# Minibinder design against ribosome-binding factor A

The target is ribosome-binding factor A from Thermodesulfobium.

Target sequence: MSVKAERLKETIRKELAVLLYELKDVRIKSMVSIMELDMSSDHKNIKVWVSIYGDEKSKEETMKGLVSASRFLRGELARRIGLKYAPQILFAIDNSLERGDKIFEILKKIEH

Starting binder sequence: QSEREKIKNARRVLINAEIIYRLLRRKIRRAEEPDPEDLAELERLKEVVRELREELAERIRRA

Folding the sequences together gives this model.
């Protein structure tokens, strides 16, 4: 990946993290962390791997909120970065954080 | 799950928390009358960032 493409990917990661924090969808019950961002070579598609803190029901509701917000997030991301074409955003759950991971205990402090 | 993967996971969560902390801190600094709820959230985020940094450092030492 070129230096320019890597810098764009990091810009997208930052702006998307901001947008997810600002999102007011009531179904987003849990903190969401961007674990990986896969960007297509033409920059028209991004797959966002997220870790969601919470029980299985909260994770399901949060994923529904993220999917519901995909069109809005796509438009806002393009506007904030100044992209000519808004990239398609696909969310997927990253399960690499194991149940009982110390990270989840730490994140409890900012739940809700 | 390897120690390298555990380090990567901790780093990604820390980066995300640091972005949110800086965003909220900037919002508070620019406000004429900061929302008390934002002030409380900033203190919680500050503690979380500190603890995530310590956890990352510990995982690196274990590797």

All structures and effects described here are computed predictions, assessed where the two proteins meet, and none has been measured.

## The target's C-terminal helix and central strands

The first variant is Glu47→Asp/Glu55→Asp, in the binder's second helix. Glu47 forms a salt bridge with the target's Lys109, and Glu55 lies against its Lys102 and Ile106. The modelled interface deteriorates. Asp47 has no stable contact, and Asp55 keeps only Ile106. Aspartate has the same charge but is one carbon shorter, so lost reach is the likely cause.

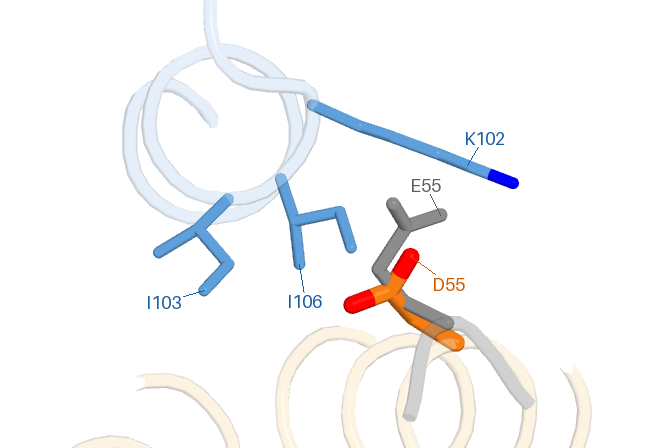
Glu55→Asp beside the target's Lys102, Ile103 and Ile106, with the old side chain gray, the new one orange and target residues blue. These views use one predicted model apiece and draw its polar contacts as dashes; some don't hold up in repeat predictions, and the text doesn't count them.

Arg12→Lys/Ile20→Met alters the binder's first helix. Arg12 rests on the target's Met35 and hydrogen-bonds to its backbone, but sits near the like-charged Arg13; Ile20 touches the target's Tyr21. The ranking is essentially unchanged. Lys12 keeps the Met35 contacts and pairs with the target's Glu36, while Met20 adds the target's Met31. However, the binder's Lys8 loses its own salt bridge to Glu36, so gains and losses may cancel. The starting sequence remains the working design.

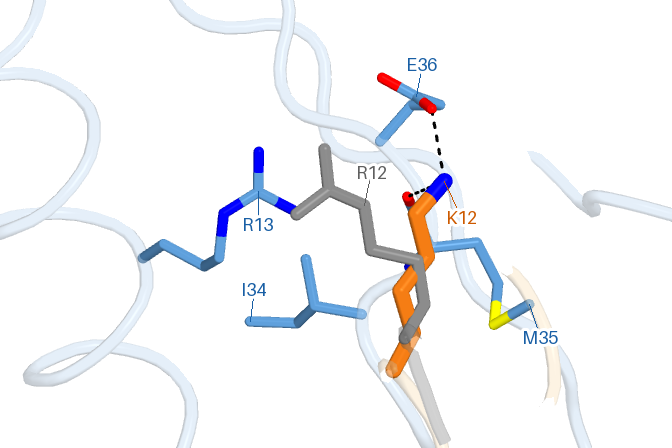
Arg12→Lys with the target's Arg13, Met35 and Glu36.

Arg12→Tyr/Ala17→Phe replaces the same arginine, along with a first-helix alanine that has no consistent target contact. The calculation favors this variant, and it becomes the working design. Tyr12 lies against the target's Arg13, Met35 and Glu36 and hydrogen-bonds to Glu36. Phe17 reaches the target's Met31, Tyr53, Leu107 and Ile110. Relieving charge repulsion and covering a hydrophobic patch could both help, though their shares cannot be separated.

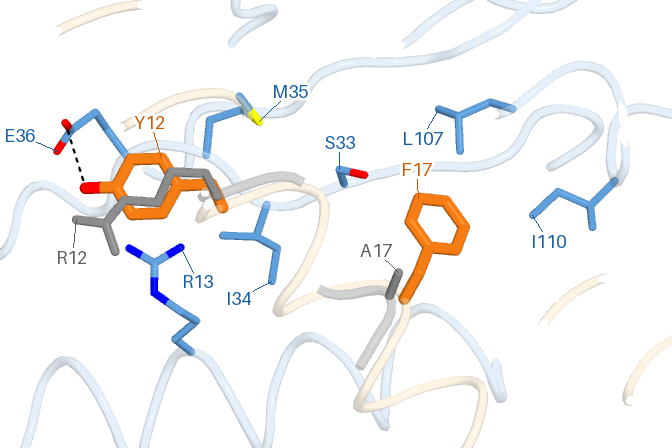
Arg12→Tyr/Ala17→Phe with the target's Arg13, Met35, Glu36, Leu107 and Ile110.

In the second helix, Val48→Pro/Glu55→Arg changes a valine that touches the target's Ile110 and the glutamate lying on its Lys102 and Ile106. The variant ranks far worse. Pro48 still meets Ile110, but Arg55 only grazes the target, and the binder's Glu51 and Arg59 also lose packing. Proline probably disturbs the helix by removing a backbone hydrogen bond, and arginine brings positive charge near Lys102.

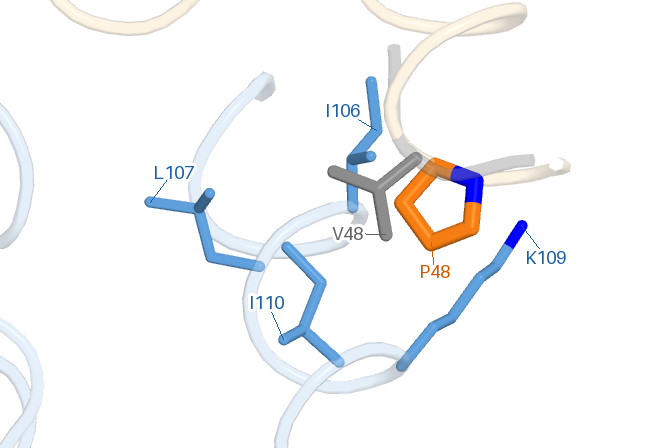
Val48→Pro with the target's Ile106, Leu107, Lys109 and Ile110.

## The strand edge and the loop around the target's Ser96

Asn16→Asp/Ile20→Met revisits the binder's contact with the target's Tyr21 and changes a first-helix asparagine that hydrogen-bonds to the target's Ser33 and Val32 backbone. The calculation strongly disfavors the pair. No reliable binding mode is predicted. Met20 was tolerated in an earlier combination, so suspicion falls on Asp16, whose carboxylate cannot donate a hydrogen bond as the amide can.

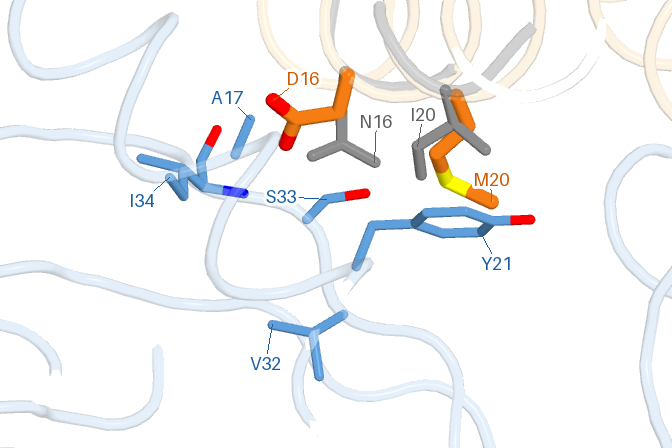
Asn16→Asp/Ile20→Met laid onto the working design's pose, with the target's Tyr21, Val32, Ser33 and Ile34.

At the binder's N-terminus, Gln1 hydrogen-bonds to the backbone of the target's Ser96 and touches Glu98, while Ala10 in the first helix only brushes the target's Ile103. With Gln1→Asn/Ala10→Val, the design ranks worse. Val10 now packs against Ile103, but Asn1 scarcely reaches the loop. The binder's Asn16 also loses its bond to the target's Val32, and Phe17 leaves the target's Tyr53, suggesting that the helix sits slightly differently.

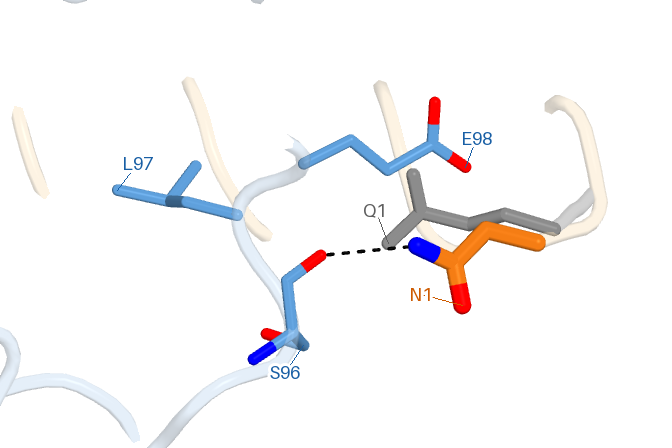
Gln1→Asn with the target's Ser96, Leu97 and Glu98.

Tyr12→Asp/Ile15→Met removes the binder's ring from the target's Arg13, Met35 and Glu36, and changes a first-helix isoleucine that skims Arg13. The modelled interface deteriorates sharply. Asp12 forms a salt bridge with Arg13 and Met15 leans on it too, but the binder shifts and loses contacts farther along the helix. An ion pair seems a poor exchange for the ring's broad coverage.

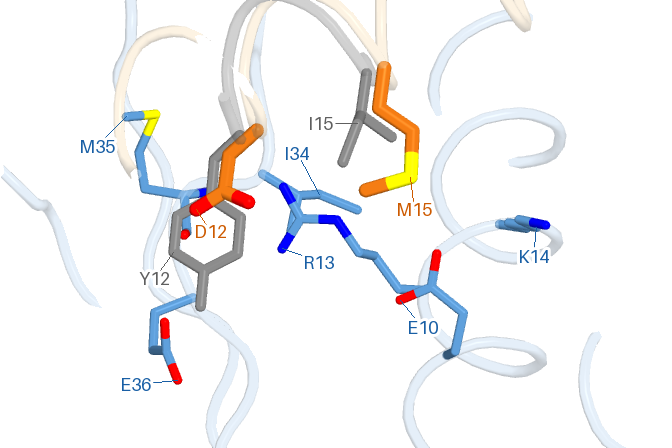
Tyr12→Asp/Ile15→Met with the target's Arg13, Met35 and Glu36.

Ala10→Val/Asn16→Leu changes the binder's small residue near the target's Ile103 and its hydrogen-bonding partner for Val32 and Ser33. This combination ranks far worse. The calculation cannot place the binder with confidence. Val10 did not prevent docking before, which points toward Leu16: it is close to asparagine in size but cannot satisfy the strand's polar groups.

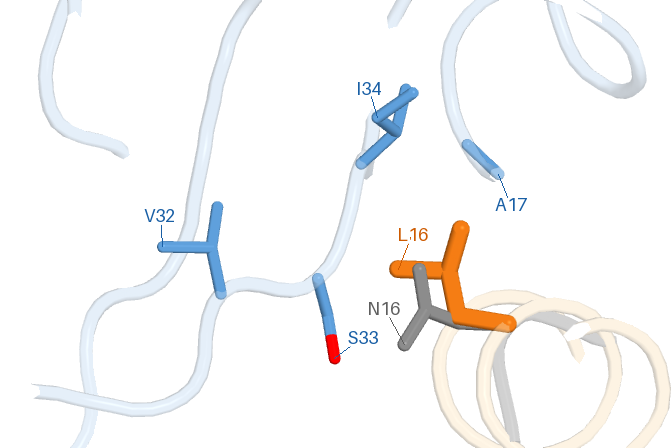
Asn16→Leu laid onto the working design's pose, with the target's Val32, Ser33 and Ile34.

Tyr12→Asp/Asn16→Thr changes both the binder's tyrosine over the target's Met35 and its asparagine beside the target's Ser33. The variant is disfavored. Asp12 pairs with the target's Arg13 and touches Met35, but no longer bonds to Glu36. Thr16 rests on Ser33 and hydrogen-bonds to the target's Ile34 backbone. Its hydroxyl may explain why a binding mode survives here when it did not with aspartate or leucine at 16.

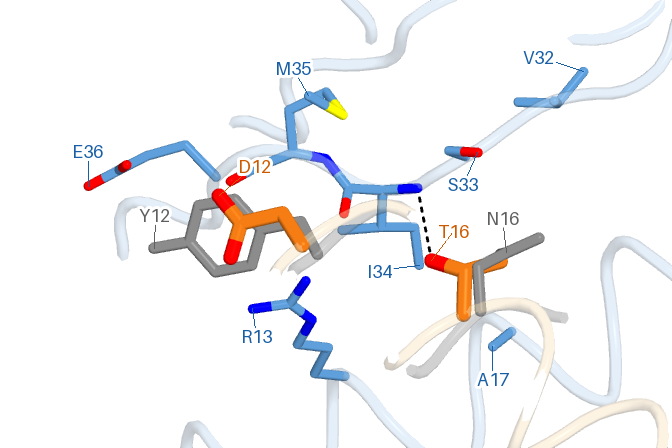
Tyr12→Asp/Asn16→Thr with the target's Arg13, Ser33, Ile34, Met35 and Glu36.

## The two ends of the binding surface

Glu5, early in the binder's first helix, makes marginal contact with the target's Ser96. Arg59, late in the second, forms a salt bridge with the target's Asp101 and touches Ile103. Glu5→Asp/Arg59→Trp makes the modelled interface much worse. Asp5 has no lasting contact, and Trp59 keeps Ile103 but cannot pair with Asp101. The lost salt bridge is a plausible cause, although packing also changes elsewhere on both helices.

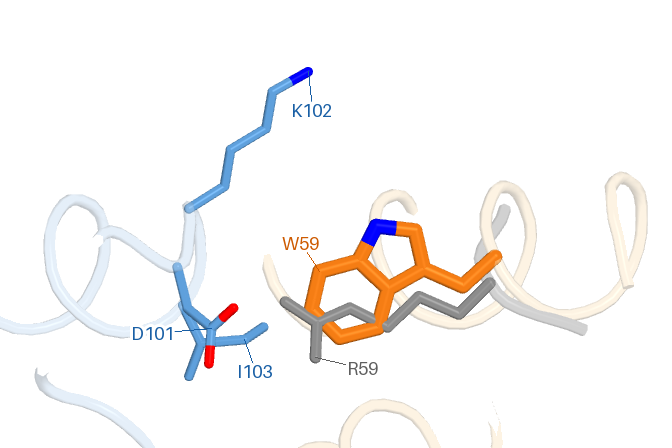
Arg59→Trp with the target's Asp101, Lys102 and Ile103.

Leu23→Arg/Glu41→Asp lies toward the turn between the binder's helices. Leu23 rests on the target's Val18 and Tyr21, whereas Glu41 has no persistent partner. The modelled interface improves, and both substitutions enter the working design. Arg23 keeps Val18 and gains a salt bridge to the target's Glu15, despite the target's Arg80 nearby. Asp41 packs against Tyr21 and hydrogen-bonds to it, and the binder's Leu45 now meets that ring too. Arginine probably suits this rim because its stem can pack while its tip pairs with an acid, though either substitution could drive the gain.

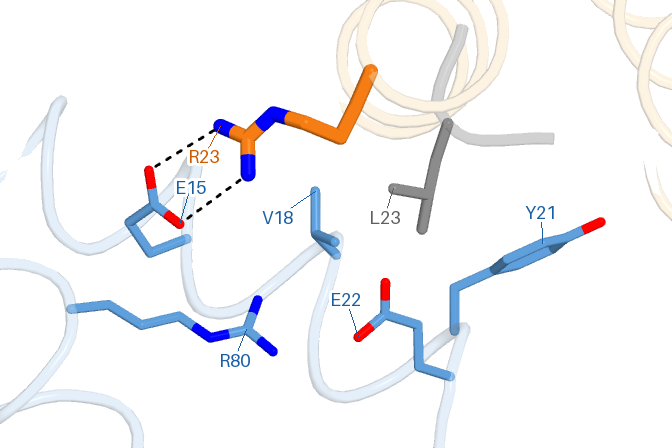
Leu23→Arg with the target's Glu15, Val18, Tyr21 and Arg80.

## The hydrophobic center and its margins

Ala10→Met/Phe17→Met changes the binder's alanine near the target's Ile103 and its phenylalanine, which now touches the target's Tyr21, Met31, Ser33, Leu107 and Ile110. The result ranks far worse. Met10 reaches Ile103, but Met17 retains only Met31 and Leu107. A slim, flexible chain probably cannot fill the space occupied by the flat ring.

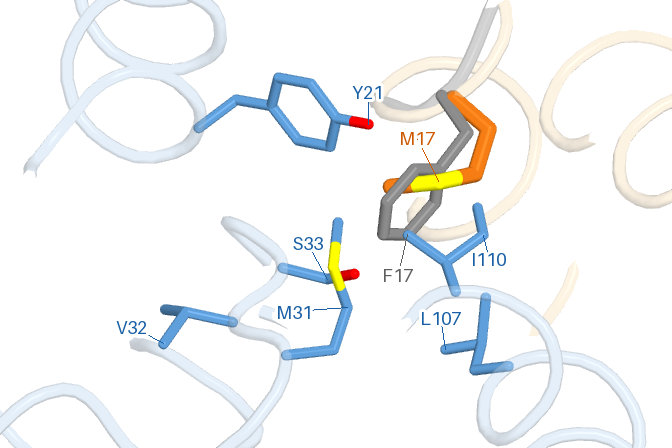
Phe17→Met with the target's Tyr21, Met31, Ser33, Leu107 and Ile110.

Tyr12→Glu/Val13→His replaces the binder's tyrosine on the target's Arg13, Met35 and Glu36, and the neighboring valine that sits against the target's Met35 and Ile103. The calculation disfavors the change. Glu12 pairs with Arg13 and touches Met35 but loses Glu36, while His13 keeps valine's partners. As with aspartate, a salt bridge does not appear to replace the ring, and histidine may be too polar for its greasy surroundings.

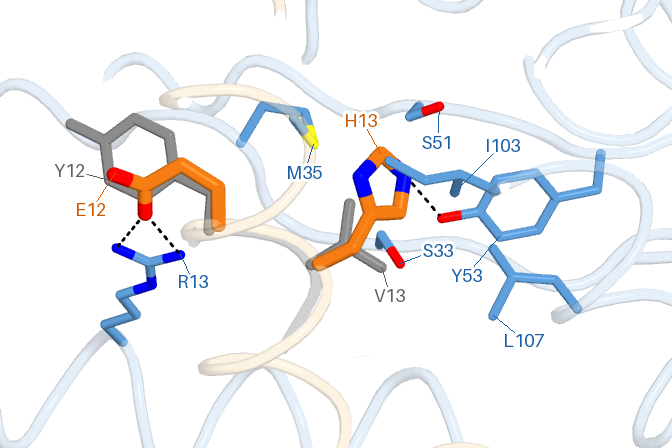
Tyr12→Glu/Val13→His with the target's Arg13, Met35 and Ile103.

Asn9→Tyr/Arg44→Asp alters both binder helices. Asn9 fits against the target's Met35 and Leu97 and hydrogen-bonds to Ser96; Arg44 only skirts the target's Lys109 and Ile110. The variant is heavily disfavored. No dependable complex emerges. Tyrosine may be too bulky for the asparagine's site, but the charge reversal at 44 could also contribute.

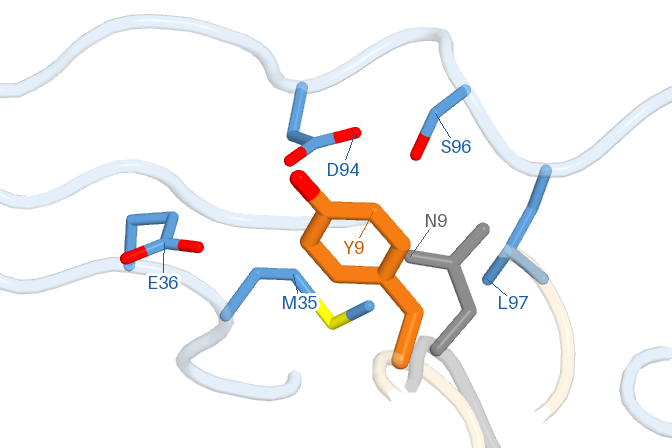
Asn9→Tyr laid onto the working design's pose, with the target's Met35, Ser96 and Leu97.

Tyr12→Met/Arg44→Glu pairs a change at the binder's contact with the target's Arg13, Met35 and Glu36 with one at the lightly engaged arginine. It ranks far worse. The binder's placement becomes uncertain. Methionine lacks both the ring and the hydroxyl of tyrosine, but this is also another acid at 44, so the cause is ambiguous.

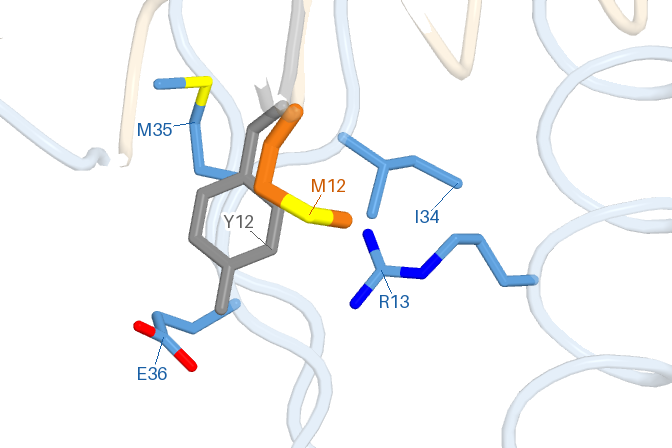
Tyr12→Met laid onto the working design's pose, with the target's Arg13, Met35 and Glu36.

Gln1→Ala/Arg44→Lys changes the binder's hydrogen-bonding partner for the target's Ser96 backbone and the arginine at the fringe of its Lys109 and Ile110. The calculation shows no real preference, and the working design stays. Ala1 bonds through its own backbone to the target's Glu98, and Lys44 keeps arginine's charge and faint contacts. The glutamine side chain therefore looks dispensable.

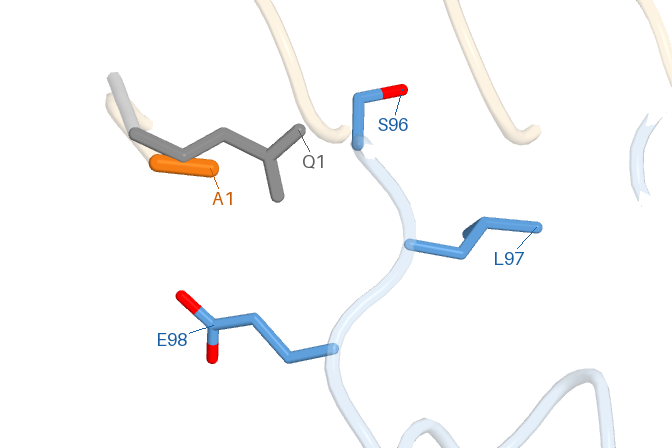
Gln1→Ala with the target's Ser96, Leu97 and Glu98.

Tyr12→Asn/Arg44→Tyr again changes the binder's ring over the target's Met35 and Glu36 and its arginine near the target's Ile110. The modelled interface deteriorates severely. No credible docked arrangement is found. Asparagine is probably too small to cover tyrosine's site. Arg44's sparse contacts do not explain such a loss, yet an effect there cannot be excluded.

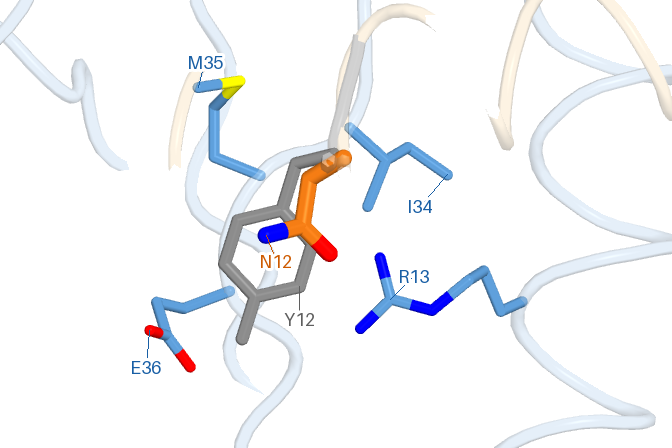
Tyr12→Asn laid onto the working design's pose, with the target's Arg13, Met35 and Glu36.

## What the target wants from a binder

The best design carries Arg12→Tyr/Ala17→Phe/Leu23→Arg/Glu41→Asp. It ranks far better than the start, and its interface is predicted with confidence.

Final binder sequence: QSEREKIKNARYVLINFEIIYRRLRRKIRRAEEPDPEDLADLERLKEVVRELREELAERIRRA

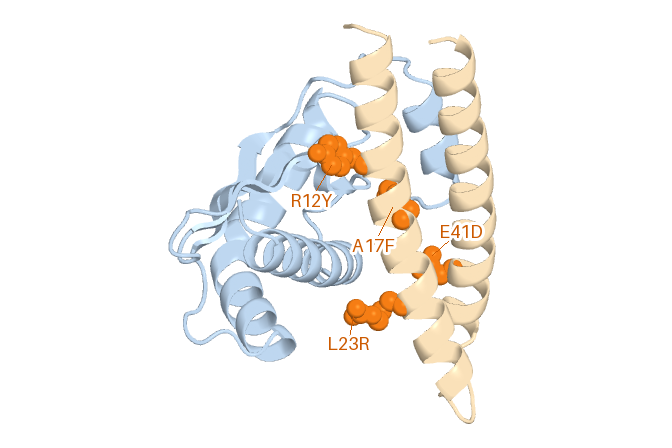
The whole final complex, with the target pale blue, the binder pale orange and side chains that differ from the start as orange spheres.

Because substitutions came in pairs, preferences at single positions are inferences. On the binder's first helix, the predictions favor aromatic residues at 12 and 17: tyrosine across the target's Arg13, Met35 and Glu36, and phenylalanine in the patch around Met31, Leu107 and Ile110. They also favor keeping nonpolar Val13 and the compact amides Asn9 and Asn16, which in the final model hydrogen-bond to the target's Ser96 and Ile34 backbone, respectively.

On the second helix, the favored design sets hydrophobic Leu45, Val48 and Leu52 against the target's Ile103, Ile106 and Ile110, with full-length glutamates at 47, 51 and 55 beside its Lys102 and Lys109. At the edges, the binder's Arg59 pairs with the target's Asp101, Arg23 with Glu15, and Asp41 hydrogen-bonds to Tyr21.

The predictions argue against giving up either aromatic ring, placing an acidic or purely nonpolar residue at 16, putting proline within the second helix, or removing the charge at 59. Extra bulk at 9 or 10 appears only in disfavored variants. Position 44 is best left basic on this evidence, although every nonbasic replacement came with another suspect substitution.